Engineer: A phenylalanine on one of the target's strands offers a partner both its backbone and its ring. The protein is a tetrapyrrole methylase domain-containing protein from Candidatus Roizmanbacteria.

Its sequence is: MKQEKKVSLISESGSPLISDPGYLLVKTVIKEKLPLTIVPGPSAIISGLQLSGINPNQFMFLGFLPKKENQIVQLINQLYTIKKTFPEMVFVFYESPQRIYRTLQCFKSLEWRSEIVICREMTKKFEEIIRGKAEELLKRNYKGELTVVIQ

Our starting reference, a 94-residue minibinder, is: DFEDFFEEVPNMEAYFFLNGKFPEIFSAAEFVQDLIKEYKKRGGKLSRKEFRELVQEFLDEFLEEFEKEHPDNPDLVEVFKVVLDIIQNRVDDH

Modelled complex:
């Protein structure tokens, strides 16, 4: 772990951090697991959940999605299956501006019902939050690394 | 040639809010570390079919352990099975 990516983002949210399950979870995992050098990407998960306004009881971080379209479609169907059992499950994943359009097209074609939240962190200066259905989000321009939250 | 798998899958994690805490239900990081060790023991030259079979062997063992650790929560076990399928499908992603 060469850089820390967390405290300033949490402070910028202005929310009570203890009451935020995503933040509490990451702090607890860091405390319980000790080596900070092997906890990649917790600030992105925290930022995505906090900035999306979602306070989940359950969430799953998927990393990057598959590259092939047919595997993205298969994954979305698997997420539907998970939500049949846990309808409150929140999914978080990383995405690139080069890939986001194909991913959104897959969500559109499978009629994903809930709002999609796209969060952009660019060199830790500013964060941009974009919300909407897949059809609406396809009409936007994207730059930088993206964190996507869906429920 | 499974670099994408070894770099991307360890980021997968699942958490449930239980008793005021978010206990980790699954983290792929340790699974992938063990898989890399076995991959190297086999010479680091597996076909995609052979790698898929190796990954499935590890996932089958995790499922057995997960079922034993959560005997009273069949819904959680069913979701875990879907998570393991998601991981297995990443073998073919390149």
């Amino acid at each position: 772990m060469k850089q820390e990516k967390k405290v300033s983002l949490i402070s910028e949210s202005g929310s009570p951090l203890i009451s935020d399950p995503g933040y509490l979870l990451v702090k607890t995992v860091i405390k319980e697991k000790l080596p900070l050098t092997i906890v990649p990407g917790p600030s992105a998960i925290i930022s995505g959940l906090q900035l999306s306004g979602i306070n989940p009881n359950q969430f799953m971080f998927l990393g990057f999605l598959p590259k092939k379209e047919n595997q993205i479609v298969q994954l979305i169907n698997q997420l539907y299956t998970i939500k049949k059992t846990f309808p409150e499950m929140v999914f978080v994943f990383y995405e690139s501006p080069q890939r986001i359009y194909r991913t959104l097209q897959c969500f559109k074609s499978l009629e994903w019902r809930s709002e999609i939240v796209i969060c952009r962190e660019m060199t830790k200066k500013f964060e941009e939050i974009i919300r909407g259905k897949a059809e609406e989000l396809l009409k936007r321009n994207y730059k930088g690394e993206l964190t996507v939250v869906i429920q | 040639d499974f670099e994408d798998f070894f770099e991307e899958v360890p980021n997968m994690e699942a958490y449930f809010f239980l008793n005021g805490k978010f206990p980790e239900i699954f983290s792929a990081a340790e699974f992938v570390q063990d898989l890399i060790k076995e991959y190297k023991k086999r010479g680091g030259k597996l076909s995609r079919k052979e790698f898929r079979e190796l990954v499935q062997e590890f996932l089958d063992e995790f499922l057995e352990e997960f079922e034993k650790e959560h005997p009273d929560n069949p819904d959680l076990v069913e979701v875990f099975k879907v998570v393991l399928d998601i991981i297995q499908n990443r073998v073919d992603d390149h």

Analyst: That is the target's Phe59. All structures and binding outcomes here are computed predictions, not measurements. The binder's first strand pairs with target Phe59 and Phe61, while its fourth helix lies along the target helix bearing Leu75, Gln78 and Ile82.

Engineer: Does Y15M/D93E bind more tightly than the reference?

Analyst: No, less tightly, as predicted. On the binder's strand, Met15 keeps Tyr15's contacts with target Phe59. In the tail, Asp93 hydrogen-bonds to the backbone of target Lys67 and Lys68, but the longer Glu93 only rests against Pro66 and Gln71. Binder Met12 also leaves target Leu62. The lost bonds may matter, though neither mutation is isolated.

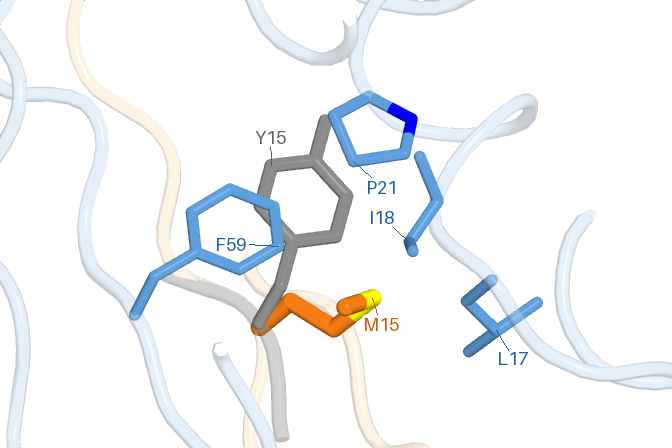
Y15M near target Ile18 and Phe59, with the old side chain gray, the new one orange and target residues blue. In every panel, a dashed line is a polar contact in that particular model; a bond that most other predictions lack is treated as absent in the text.

Engineer: Would V83T/R90K, both in the fourth helix, beat the reference?

Analyst: Probably not; it is predicted to fall far short. Polar Thr83 only grazes target Met60, which Val83 lay against. Arg90 bonds to the backbone of target Leu62 and Phe64 and touches Pro66; Lys90 keeps just the Phe64 bond, perhaps because an amine cannot span what a guanidinium can. Binder Asp4 also loses its salt bridge to target Lys67.

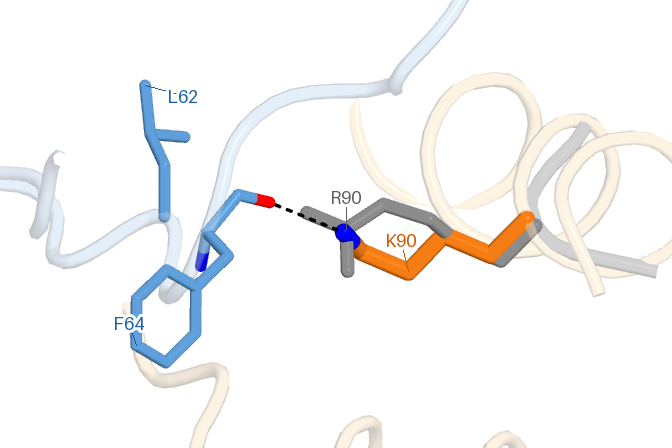
R90K with target Leu62 and Phe64.

Engineer: Does binding survive Y15N/F16Y/V79H intact?

Analyst: No, predicted binding weakens sharply, and the binder cannot be placed reliably. In the reference, Tyr15 covers target Phe59, its neighbor Phe16 meets Gln58, Phe86 and Met89, and helical Val79 meets Ile82, Thr85 and Phe86. All the replacements are more polar, which plausibly suits this greasy surface poorly.

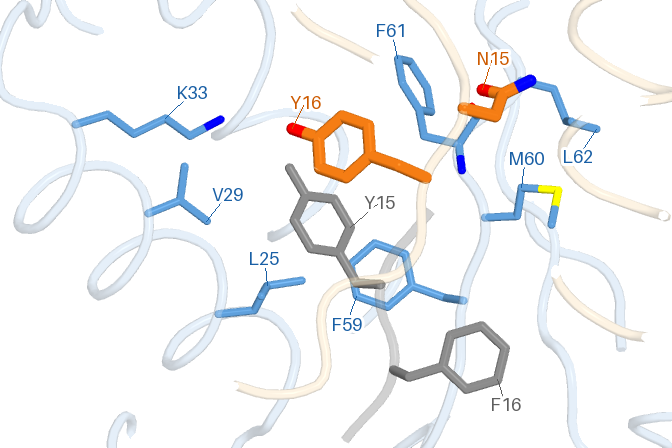
Y15N and F16Y laid onto the reference pose, near target Phe59, Met60 and Phe61.

Engineer: G20S/E24D/H94F: good idea or bad for binding?

Analyst: Bad; predicted binding drops steeply and the binder sits differently. Loop position 20 and second-strand position 24 make no lasting contact before or after, and Phe94 loses terminal His94's light touch on target Lys68. The contacts don't explain so large a fall.

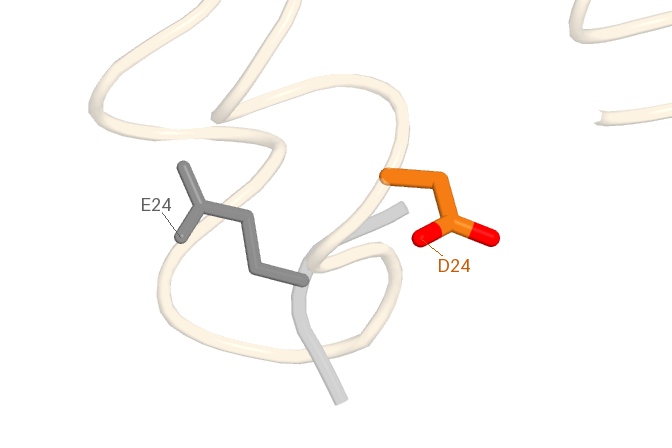
E24D, with no target residue close enough to draw.

Engineer: Is E13N/F17Y/R90Q a tighter binder than the reference?

Analyst: No, the prediction is far weaker, in another arrangement. Asn13 loses Glu13's backbone pairing with target Phe61. Loop residue 17 pairs with target Phe59 instead of Asn57, suggesting the strand has slipped. Gln90 keeps Arg90's bond to target Leu62 but gives up Phe64 and Pro66.

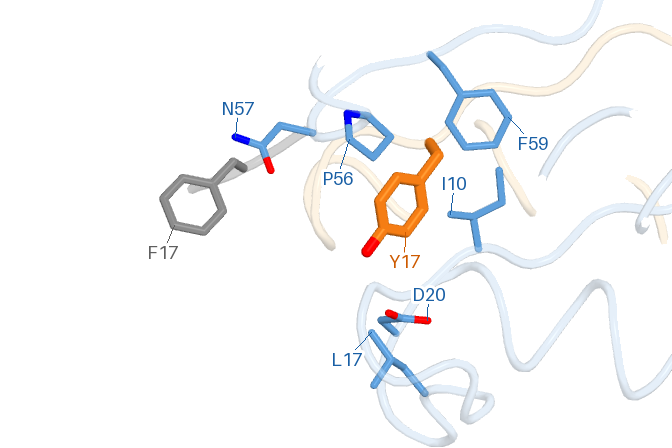
F17Y near target Asn57 and Phe59.

Engineer: If V79L/R90F were built, would it outdo the reference?

Analyst: Probably not; it is expected to do much worse, with no dependable placement. Leucine may crowd Val79's spot among target Ile82, Thr85 and Phe86, and a phenylalanine side chain cannot donate Arg90's hydrogen bonds. Either could be responsible.

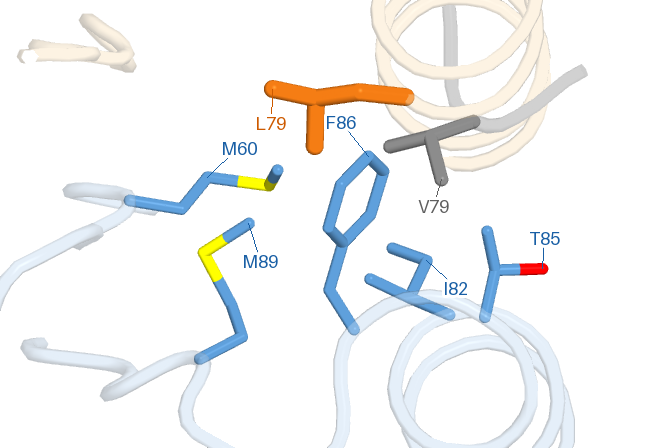
V79L laid onto the reference pose, near target Ile82, Thr85 and Phe86.

Engineer: Does binding hold up under E8F/F16Y?

Analyst: No, it weakens in the model. In the first helix, Glu8 lay against target Phe64, whereas Phe8 meets Leu62. Tyr16 leaves Phe16's site and only brushes target Met60, possibly because its hydroxyl resists burial. The binder moves, losing the pairing with target Phe61 and the salt bridge to Lys67.

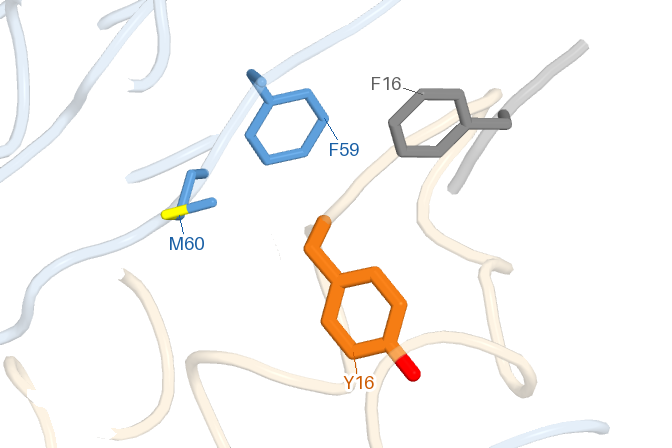
F16Y with target Phe59 and Met60.

Engineer: Is M12G/A14D good or bad for binding?

Analyst: Bad; predicted affinity drops and the binder reorients. Loop residue Met12 leaned on target Leu62, while Gly12 makes a backbone bond with Phe64. On the strand, Ala14 sat against target Met60, but Asp14 finds no partner. A charge is probably unwelcome against that methionine.

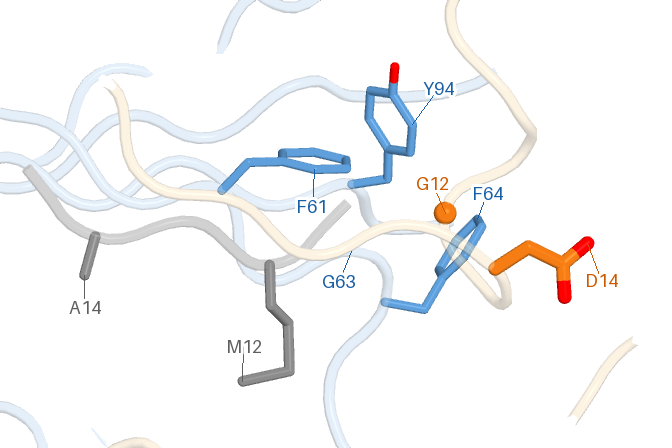
M12G and A14D near target Phe61, Gly63 and Phe64.

Engineer: Does D4E/E8D/Y15F tighten binding?

Analyst: No, it is predicted to loosen it, with the binder docked differently. Asp4's salt bridge to target Lys67, Glu8's contact with Phe64 and Tyr15's hold on Phe59 all vanish. Even conservative swaps change reach or hydrogen bonding, though the blame cannot be divided.

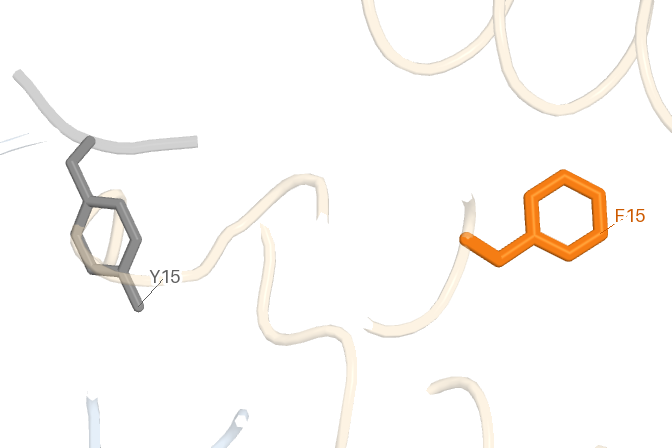
Y15F, with no target residue within drawing range.

Engineer: Would E3Q/F17G beat the reference?

Analyst: Most likely, yes; predicted binding improves, so it becomes the reference. Position 3, in the first helix, stays off the target. Phe17 paired with and lay against target Asn57, while Gly17 just skims Gln58, and binder Asp93 loses its bond to target Lys68. These contacts don't explain the gain, though glycine may let the loop settle more easily.

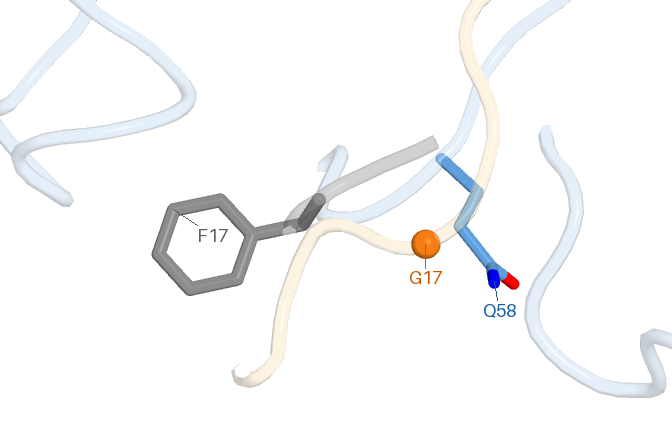
F17G beside target Gln58.

Engineer: On that new reference, does binding survive E7W/N11L/E13W?

Analyst: No, computed binding weakens and the docking changes. In the first helix, Trp7 reaches target Leu36 and Val39, where Glu7 had no partner. Leu11 keeps Asn11's contact with target Phe61 but not Ile18. Trp13 loses Glu13's contact with Ile18 and its pairing with Phe61. The added hydrophobic contact apparently fails to compensate.

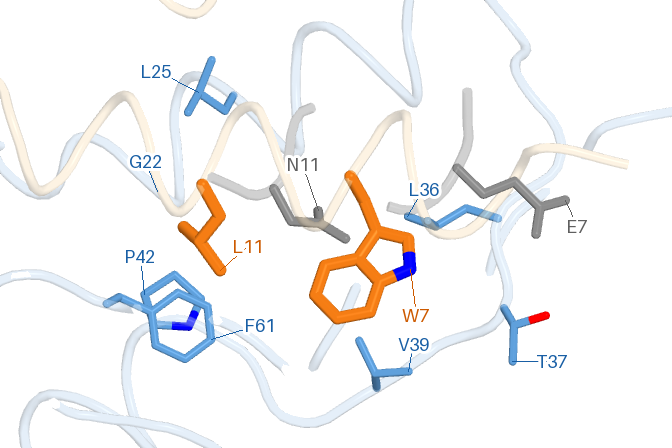
N11L and E7W near target Leu36, Val39 and Phe61.

Engineer: E7I/N11Q/I36V: good idea or bad?

Analyst: Good; predicted affinity rises, and this becomes the reference. Position 7 and second-helix position 36 have no stable contact before or after. Gln11 trades Asn11's packing for light touches on target Val39, Pro40, Phe61, Gly63 and Tyr94. The binder adjusts, bringing its Leu18 against target Phe59. That packing may help, but no single mutation can take the credit.

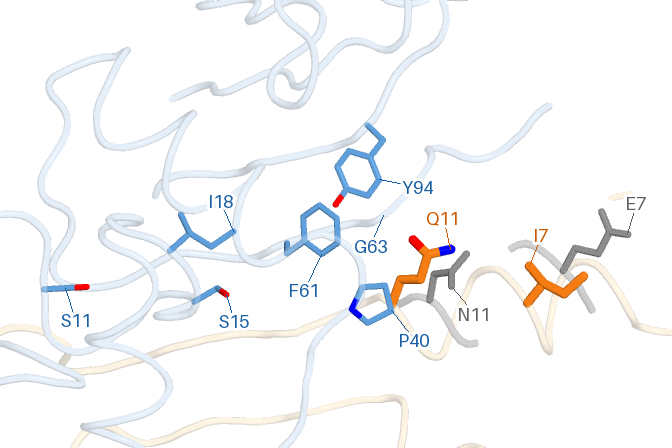
N11Q and E7I near target Pro40, Phe61 and Tyr94.

Engineer: Does E8R/L76A bind more tightly than this reference?

Analyst: No, less tightly in the prediction. Arg8 still lies against target Phe64, but puts a positive charge near target Arg99, where repulsion is plausible. In the fourth helix, Ala76 scarcely reaches target Phe86, which Leu76 covered. Binder Leu18 also loses target Asn57 and Phe59.

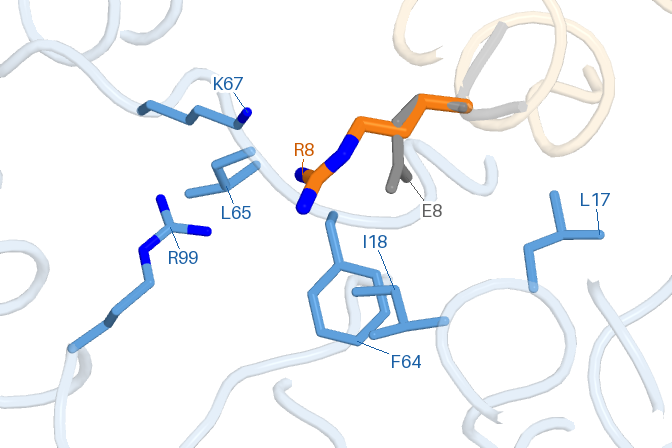
E8R near target Phe64 and Arg99.

Engineer: Would P10L/K41E/D85Q come out ahead?

Analyst: Probably not; it is predicted to fall far behind, with no trustworthy placement. In the reference, Pro10 and Lys41, in the first and second helices, stay off the target, and fourth-helix Asp85 only brushes target Gln78. Contacts don't account for this; the binder's own shape may be disturbed.

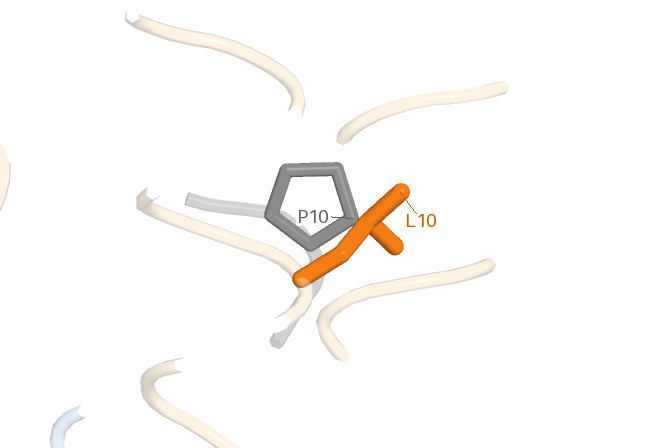
P10L laid onto the reference pose, with no target residue near enough to draw.

Engineer: Does binding come through N89D/D93N/H94F intact?

Analyst: No, predicted binding weakens greatly, in a different orientation. Late in the fourth helix, Asp89 bonds to target Gln74, which Asn89 only grazed. Asn93 bonds to target Gln71, abandoning Asp93's hold on Pro66 and Lys67, and Phe94 loses His94's bond to Lys68. The new bonds seem a poor trade for the tail's grip on that loop.

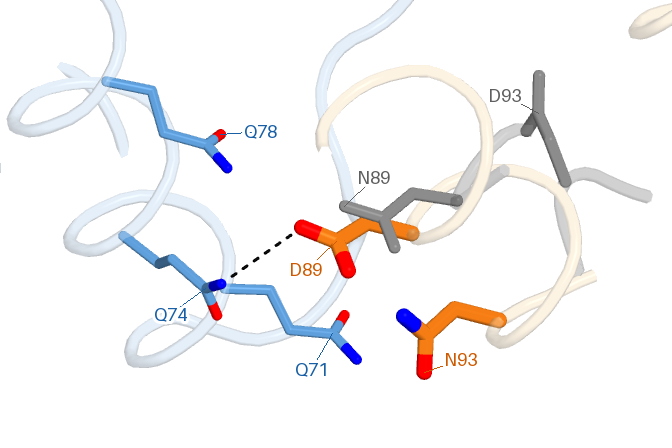
D93N and N89D with target Gln71, Gln74 and Gln78.

Engineer: Which design is best overall?

Analyst: The one carrying E3Q/E7I/N11Q/F17G/I36V. It is predicted to bind better than the start, with a confidently modelled interface.

Its sequence is: DFQDFFIEVPQMEAYFGLNGKFPEIFSAAEFVQDLVKEYKKRGGKLSRKEFRELVQEFLDEFLEEFEKEHPDNPDLVEVFKVVLDIIQNRVDDH

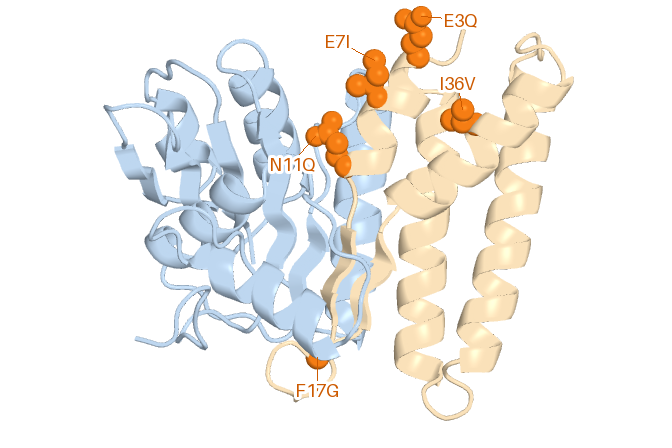
The final complex, with the target pale blue, the binder pale orange and side chains that differ from the start as orange spheres.

Engineer: What does this target want from a binder?

Analyst: Mutations always came in groups, so single-position preferences are inferences. The predictions favor a strand that pairs with target Phe61 and Phe59 through binder Glu13 and Tyr15, with small Ala14 against target Met60. Gly17, Leu18 and Asn19 continue the hydrogen bonding at target Asn57.

They favor nonpolar side chains at binder Met12, Phe16, Leu76, Val79, Val82, Val83 and Ile86, covering target Met60, Leu62, Leu75, Ile82, Phe86 and Met89. The target's loop from Phe64 to Lys68 suits polar partners: Asp4 for the salt bridge, Glu8 against Phe64, Arg90 and Asp93 for backbone bonds, and His94 at Lys68.

They disfavor polar groups in the hydrophobic patch, positive charge near target Arg99, and replacing binder Glu13, Arg90 or Asp93. Positions away from the interface also deserve care, since variants changing them feature among both the predicted gains and the steepest losses.